# A nanobody against a FeoA family protein

The nanobody covered a patch of loop and strand on the FeoA family protein of Intrasporangium calvum, where a proline, a leucine and a glycine lay flanked by arginines. All structures and effects on binding described here were computed from models of the complex, not measured.

Target sequence: MNLIGLTRRSQPDTQPPAGSDHPSAPTPGSDRSPTLARHPLGSTVVLATPRLGTAAIRRLGELGLRSGTEVVILHRTAGRGRVIATGTTRIALDRATLDAWPAEVAR

Starting nanobody: QVQLQESGGGLVQPGGSLRLSCIASGRTSSIDAMGWFRQVPGKERTFVSGIFWDDDTTYYVNSVKGRFTISRDRAKNTVYLQMNSLKPEDTAVYYCAADSEDSPDLYWGQGTQVTVSS

The two are predicted to dock like this:
Amino acid sequence: MNLIGLTRRSQPDTQPPAGSDHPSAPTPGSDRSPTLARHPLGSTVVLATPRLGTAAIRRLGELGLRSGTEVVILHRTAGRGRVIATGTTRIALDRATLDAWPAEVAR
Amino acid sequence: QVQLQESGGGLVQPGGSLRLSCIASGRTSSIDAMGWFRQVPGKERTFVSGIFWDDDTTYYVNSVKGRFTISRDRAKNTVYLQMNSLKPEDTAVYYCAADSEDSPDLYWGQGTQVTVSS
């Protein structure tokens, strides 16, 4: 079953403009975080904004998968997919969706 | 199938250090990642740290960042967890885990007790 991610745009409101005189590294954010395919099984992560179209983002949001949602990466599926959990819900994501979805370590 | 053997647990005072080791044997060629989990009695086993076998990318839960360091010795199929600045809250059974392409579920070691007590 193929699912495509949906979240609101990430809004790091606490990021001040750079005040340095030097060129600094790009602002760190969820877009540069490892994707869901590159976090260890069993880890808990916070979803960022996936690199998907708006309709797909909306559909995944209806399943409870939005930017800021905390999920646990449970196990593999066939085809290099993964099952993730949010609350009591388990959702299988295919590899293409996993690769499009940055996340940060939650705790 | 993969077999995992932990070592290095023990009793240590707060602020002390321990180094855990985990040796993988068996069908190790399909291992994608290895890592450490910990479990306090009555609670679920929780992720602590992991390392990907292909590029050595490392991961840590926030409560251990800056204090714990995961590393590996590729020649020995061994992963290590250097635990510094230990706190009583780090007291748990620590389990080695391996994520291998040949199984949907993680492989587990038998666990090693870490106790941090003043």
């Amino acid at each position: 079953m193929n699912l495509i991610g949906l979240t609101r745009r990430s809004q790091p409101d606490t990021q001040p403009p750079a005040g340095s005189d030097h060129p600094s590294a790009p602002t760190p954010g969820s877009d540069r975080s490892p994707t869901l395919a590159r976090h260890p099984l069993g880890s808990t992560v916070v979803l960022a904004t996936p690199r998907l179209g708006t309709a797909a983002i909306r559909r995944l949001g209806e399943l409870g998968l939005r930017s800021g949602t905390e999920v646990v990466i449970l196990h593999r599926t066939a085809g290099r997919g993964r099952v993730i959990a949010t609350g009591t819900t388990r959702i299988a994501l295919d590899r293409a969706t996993l690769d499009a979805w940055p996340a940060e370590v939650a705790r | 199938q993969v077999q995992l053997q932990e070592s290095g647990g023990g009793l240590v005072q707060p602020g002390g250090s321990l180094r855990l080791s985990c040796i993988a044997s068996g069908r190790t060629s399909s291992i994608d990642a290895m890592g450490w989990f910990r479990q306090v009695p009555g609670k679920e086993r929780t992720f602590v740290s992991g390392i990907f076998w292909d590029d050595d990318t490392t991961y840590y839960v926030n409560s251990v960042k800056g204090r714990f360091t995961i590393s590996r010795d590729r020649a020995k199929n061994t992963v290590y967890l250097q635990m510094n600045s230990l706190k009583p809250e780090d007291t748990a059974v620590y389990y080695c885990a391996a994520d291998s392409e040949d199984s949907p579920d993680l492989y587990w070691g038998q666990g090693t007790q870490v106790t941090v007590s003043s």

In the starting model, the binder's F37, F47, F52, Y59 and L106 rested against the target stretch from R38 to S43. Its D54 and D55 formed salt bridges with target R38, while D32 and D99 did the same with target R76. This design was the first lead.

## F52L + Y59W + L106I

Introducing F52L + Y59W + L106I gave far looser predicted binding. In CDR2, F52 and Y59 had covered target H39 and P40, with Y59 also hydrogen-bonding to the backbone of target R38. In CDR3, L106 had met target L41. The variant could not be placed reliably on the target. All three swaps kept nonpolar surface, so shape or the lost hydroxyl may have mattered, but no single swap could be blamed.

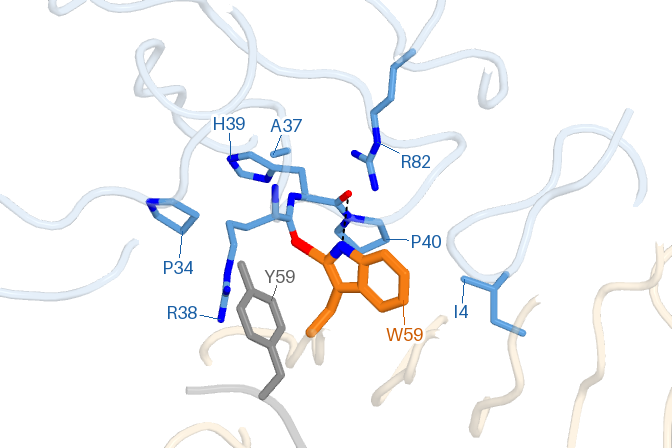
Y59W, with the old side chain in gray, the new one in orange, and target residues including P34, R38, H39 and P40 in blue. Only one of the repeated predictions is pictured each time, with dashes for its possible hydrogen bonds; the discussion ignores those that don't recur across predictions.

## E101D

Next to the current lead, the E101D variant was predicted to bind worse. The swap shortened a CDR3 side chain by one methylene and kept its negative charge. Both versions only grazed target R76, so the contacts did not explain the loss.

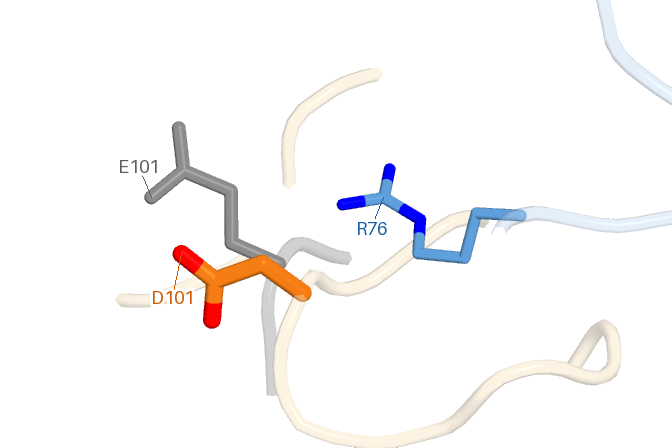
E101D beside target R76.

## T57S

T57S counted as a winner for predicted binding. Threonine at this CDR2 position had hardly reached target R38, whereas serine formed a hydrogen bond with it, and the binder's Y59 also settled against that arginine. Removing the methyl group probably gave the hydroxyl more freedom to turn toward its partner. This variant became the current lead.

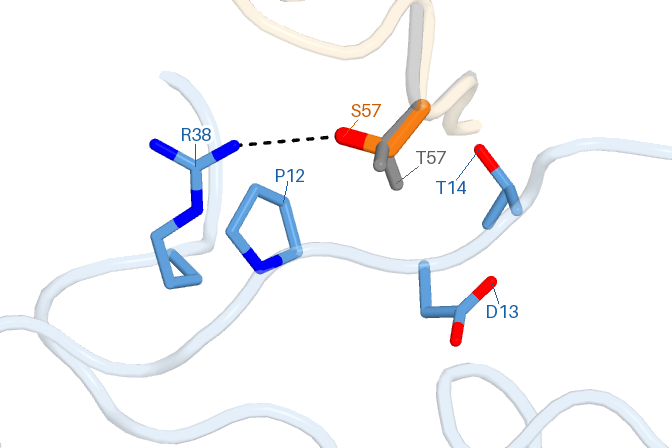
T57S near target R38, P12, D13 and T14, with the old binder laid onto the new pose.

## G50L + D56L + S57A

With G50L + D56L + S57A in place, the nanobody was expected to bind far worse. Among these CDR2 residues, G50 had brushed target P40, D56 had made no lasting contact, and S57 had bonded to target R38. No dependable pose emerged. Alanine could not supply the serine's hydroxyl, and leucine at position 50 may have crowded the target proline, although neither effect was tested alone.

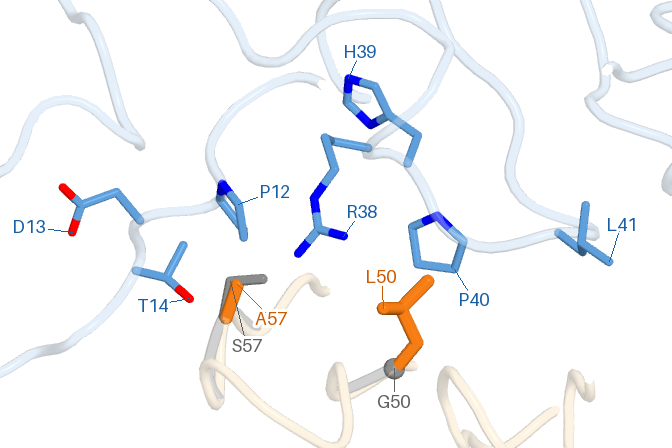
G50L and S57A near target R38, H39, P40 and L41, with the variant laid onto the earlier design's pose.

## F52N

When F52N was introduced, modelled binding tightened. The CDR2 phenylalanine had spread across target R38, H39 and P40. In a shifted pose, the smaller asparagine lay against target R38 and hydrogen-bonded to its backbone. Loops often leave backbone groups open to a polar partner, and that directed bond may have been worth more than the ring's broader contact. The current lead now carried F52N + T57S.

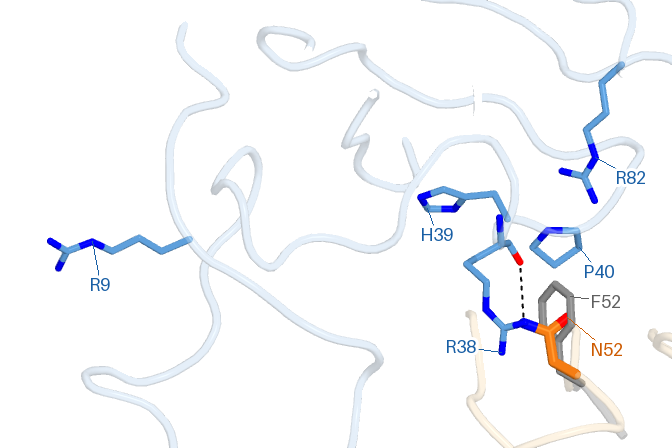
F52N among target R9, R38, H39, P40 and R82.

## D105K

Compared with the current lead, the D105K variant was predicted to bind about equally well. Aspartate and lysine alike only skimmed target H75 from CDR3, which may explain why reversing the charge was tolerated. A backbone hydrogen bond between the binder's S100 and target R76 disappeared without evident net cost. The lead was unchanged.

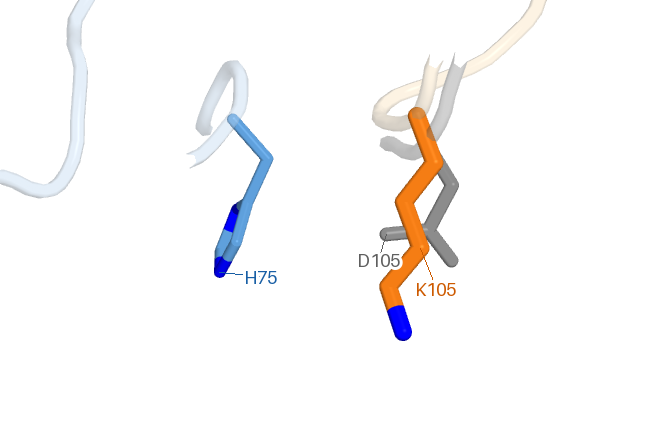
D105K beside target H75.

## D54N + T58V + L106G

D54N + T58V + L106G came out a heavy loser in predicted binding. In CDR2, D54N removed the charge that had paired with target R38, while T58 had held no steady contact. In CDR3, L106G deleted the side chain resting on target L41. The model gave no trustworthy arrangement, plausibly because a salt bridge and a hydrophobic contact were given up together.

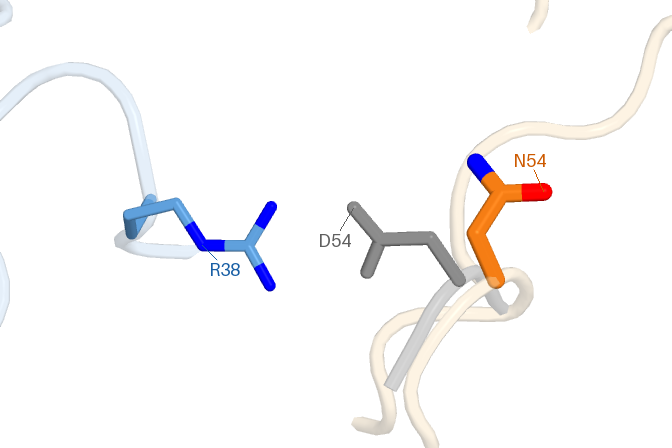
D54N beside target R38, with the variant laid onto the earlier design's pose.

## D99Y

Carrying D99Y, the nanobody was expected to bind far worse. This CDR3 aspartate had done two jobs, fitting against target L41 and forming a salt bridge with target R76. With tyrosine, the complex could not be modelled with confidence. The single swap showed that the position was sensitive, though it did not separate the loss of charge from the gain in bulk.

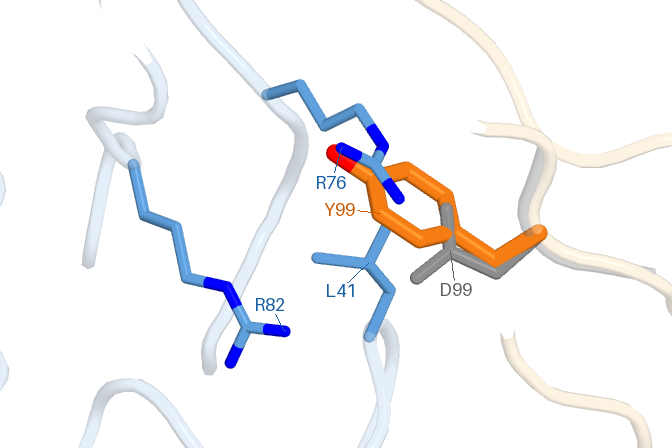
D99Y near target L41, R76 and R82, with the variant laid onto the earlier design's pose.

## D32L + P104V + L106G

Introducing D32L + P104V + L106G loosened predicted binding greatly. D32 in CDR1 had paired with target R76, P104 in CDR3 had bonded backbone to backbone with the same arginine, and L106 had touched target L41. No reliable pose remained. Leucine could not replace the charge, and exchanging proline while adding a glycine may have made CDR3 too flexible to hold its contacts.

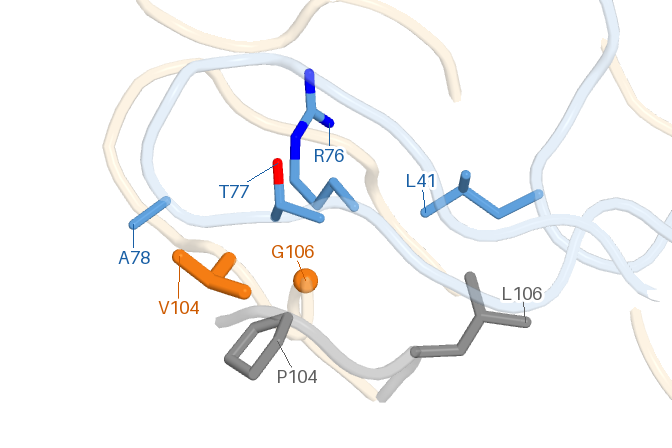
P104V and L106G near target L41, R76, T77 and A78.

## W53L + E101D + D105K

Set against the current lead, W53L + E101D + D105K was predicted to bind better. Position 53 in CDR2 made no steady contact before or after, and CDR3 positions 101 and 105 still only grazed target R76 and H75, respectively. The binder's S100 again lost its backbone hydrogen bond to target R76.

These contacts did not account for the gain. E101D alone had hurt an earlier lead and D105K alone had been neutral, but W53L was never isolated, so its effect could not be told from that of the combination. All three joined F52N + T57S in the current lead.

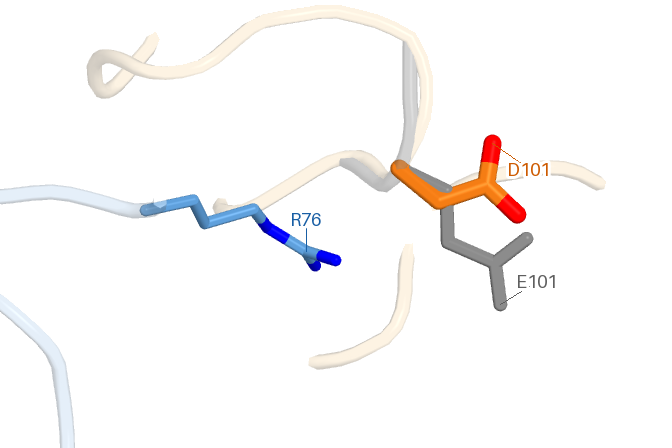
E101D with target R76.

## G50S + D55G + S100H

G50S + D55G + S100H ranked as a loser for modelled binding, by a wide margin. In CDR2, S50 made fuller contact with target P40, but G55 gave up the salt bridge to target R38, and the binder's N52 no longer lay against that arginine. In CDR3, position 100 stayed at the fringe of target R76, while D101 gained a salt bridge to it. The losses around target R38 seemed to outweigh both gains, though the swaps were not separated.

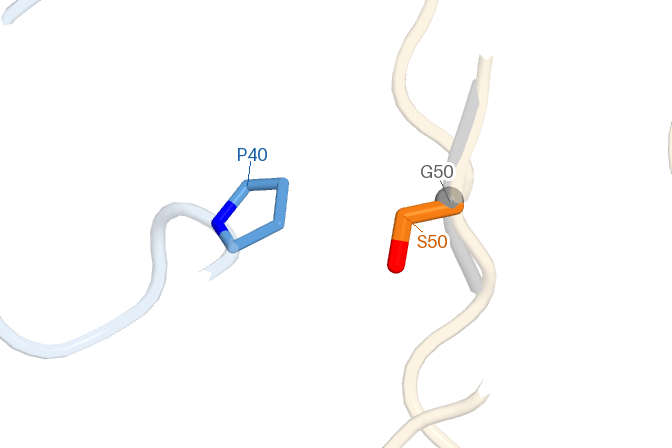
G50S beside target P40, with the old binder laid onto the new pose.

## N52R + Y59N + D99L

With N52R + Y59N + D99L in place, expected binding was far weaker. N52 had bonded to the backbone of target R38, Y59 had covered target P34, H39, P40 and V105, and D99 had engaged target L41 and R76. The variant found no convincing placement. Possible causes included a positive charge beside target R38, the missing aromatic ring and the loss of an acidic partner for target R76.

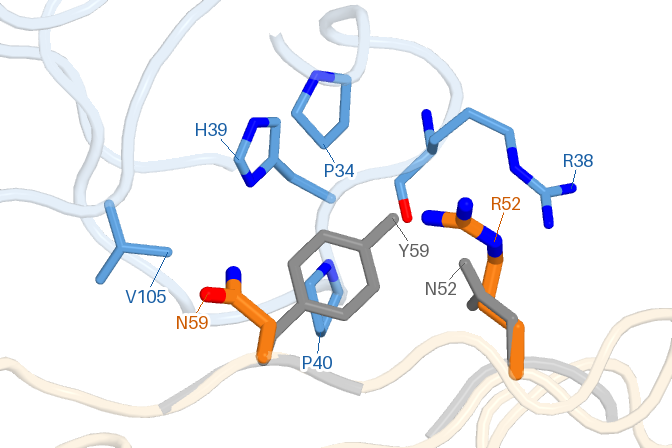
Y59N and N52R near target P34, R38, H39, P40 and V105, with the variant laid onto the earlier design's pose.

## D99F

Once D99F was introduced, computed binding became far looser. Phenylalanine might in principle have suited target L41, but it could not keep the aspartate's salt bridge to target R76, and no credible pose resulted. As with tyrosine, and consistent with the leucine-containing variant, this CDR3 site appeared to need a small acidic side chain.

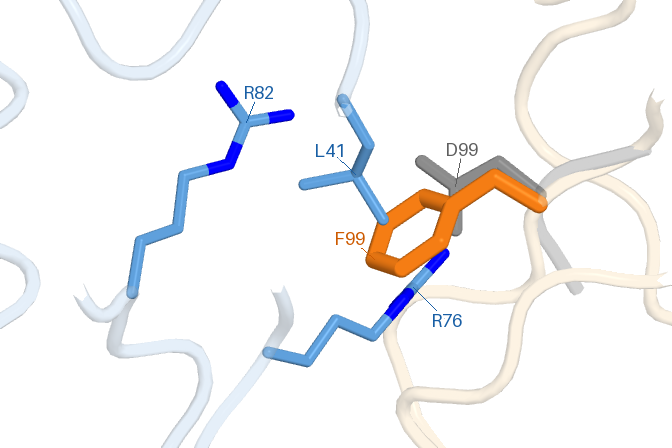
D99F near target L41, R76 and R82, with the variant laid onto the earlier design's pose.

## G50A + D55N + S100D

Beside the current lead, the G50A + D55N + S100D variant was predicted to bind far worse. G50 and S100 had only brushed target P40 and R76, respectively, whereas D55 had formed a salt bridge with target R38. The new pose was too uncertain to read. Asparagine kept the aspartate's size, which pointed to charge, but both variants that changed D55 also altered G50 and S100.

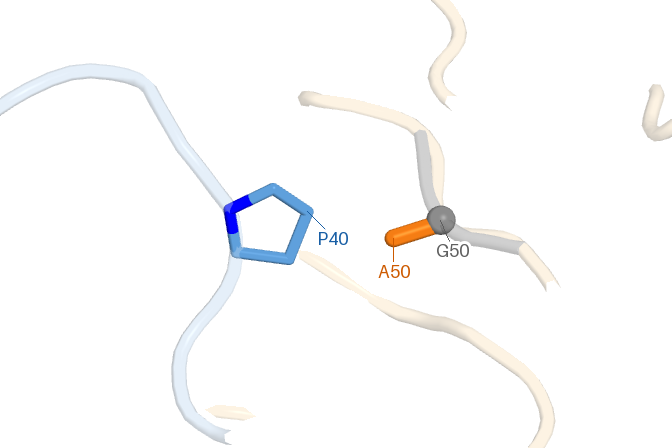
G50A beside target P40, with the variant laid onto the earlier design's pose.

## N52F + D101E + K105G

N52F + D101E + K105G amounted to a large loss in predicted binding. The pose shifted as the restored phenylalanine covered target R38, H39 and P40, and framework F47 gained contact with target G42. Positions 101 and 105 remained marginal to target R76 and H75. Losing the asparagine's bond to the target backbone fitted the earlier F52N result, although the CDR3 swaps may have contributed.

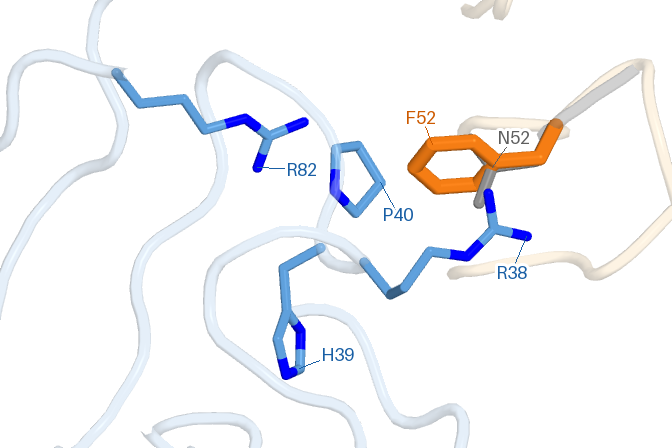
N52F near target R38, H39, P40 and R82, with the old binder laid onto the new pose.

## D54L

Bearing D54L, the nanobody was expected to bind worse. The CDR2 aspartate's salt bridge to target R38 vanished, and leucine found no steady contact in its place. The binder's N52 also lost both its hydrogen bond and its packing against that arginine. This suggested that D54 helped hold target R38 where neighboring binder residues could reach it. The current lead was retained.

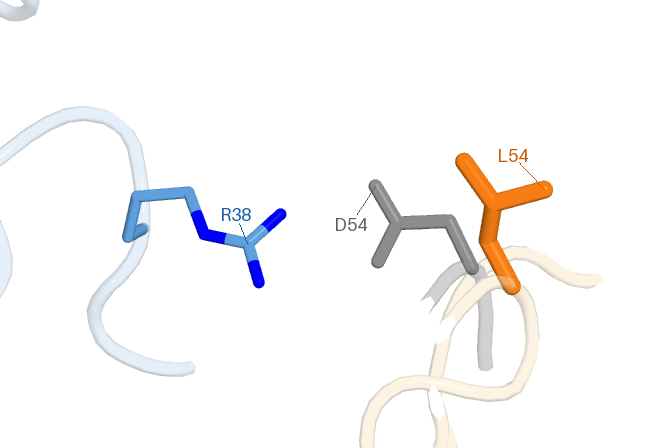
D54L beside target R38.

## The resulting design

The best design carried F52N + W53L + T57S + E101D + D105K. It had a confidently modelled interface and was predicted to bind far better than the starting nanobody.

Final sequence: QVQLQESGGGLVQPGGSLRLSCIASGRTSSIDAMGWFRQVPGKERTFVSGINLDDDSTYYVNSVKGRFTISRDRAKNTVYLQMNSLKPEDTAVYYCAADSDDSPKLYWGQGTQVTVSS

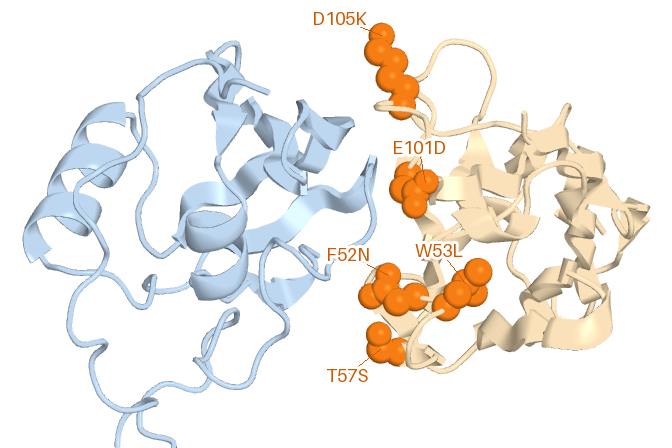
The whole final complex, with the target in pale blue, the binder in pale orange, and side chains that differ from the start as orange spheres.

## What this target wanted from a binder

The predictions favored a pair of aspartates for each of two target arginines: D54 and D55 for R38, and D32 and D99 for R76. Single swaps supported D54 and D99, while the evidence for D32 and D55 came only from combinations. Near target R38, small hydrogen-bonding side chains were preferred, namely asparagine at binder position 52 and serine at 57, although the serine's bond was not among the final design's main contacts.

The favored models also kept nonpolar cover, with Y59 and F47 on target P40, F37 on target G42 and L106 on target L41. The binder's P104 supplied a backbone bond to target R76.

The predictions argued against trading the interface aspartates for hydrophobic or aromatic residues. Less directly, they discouraged enlarging the binder's G50 or replacing its Y59 or L106, since every combination that did so fared far worse.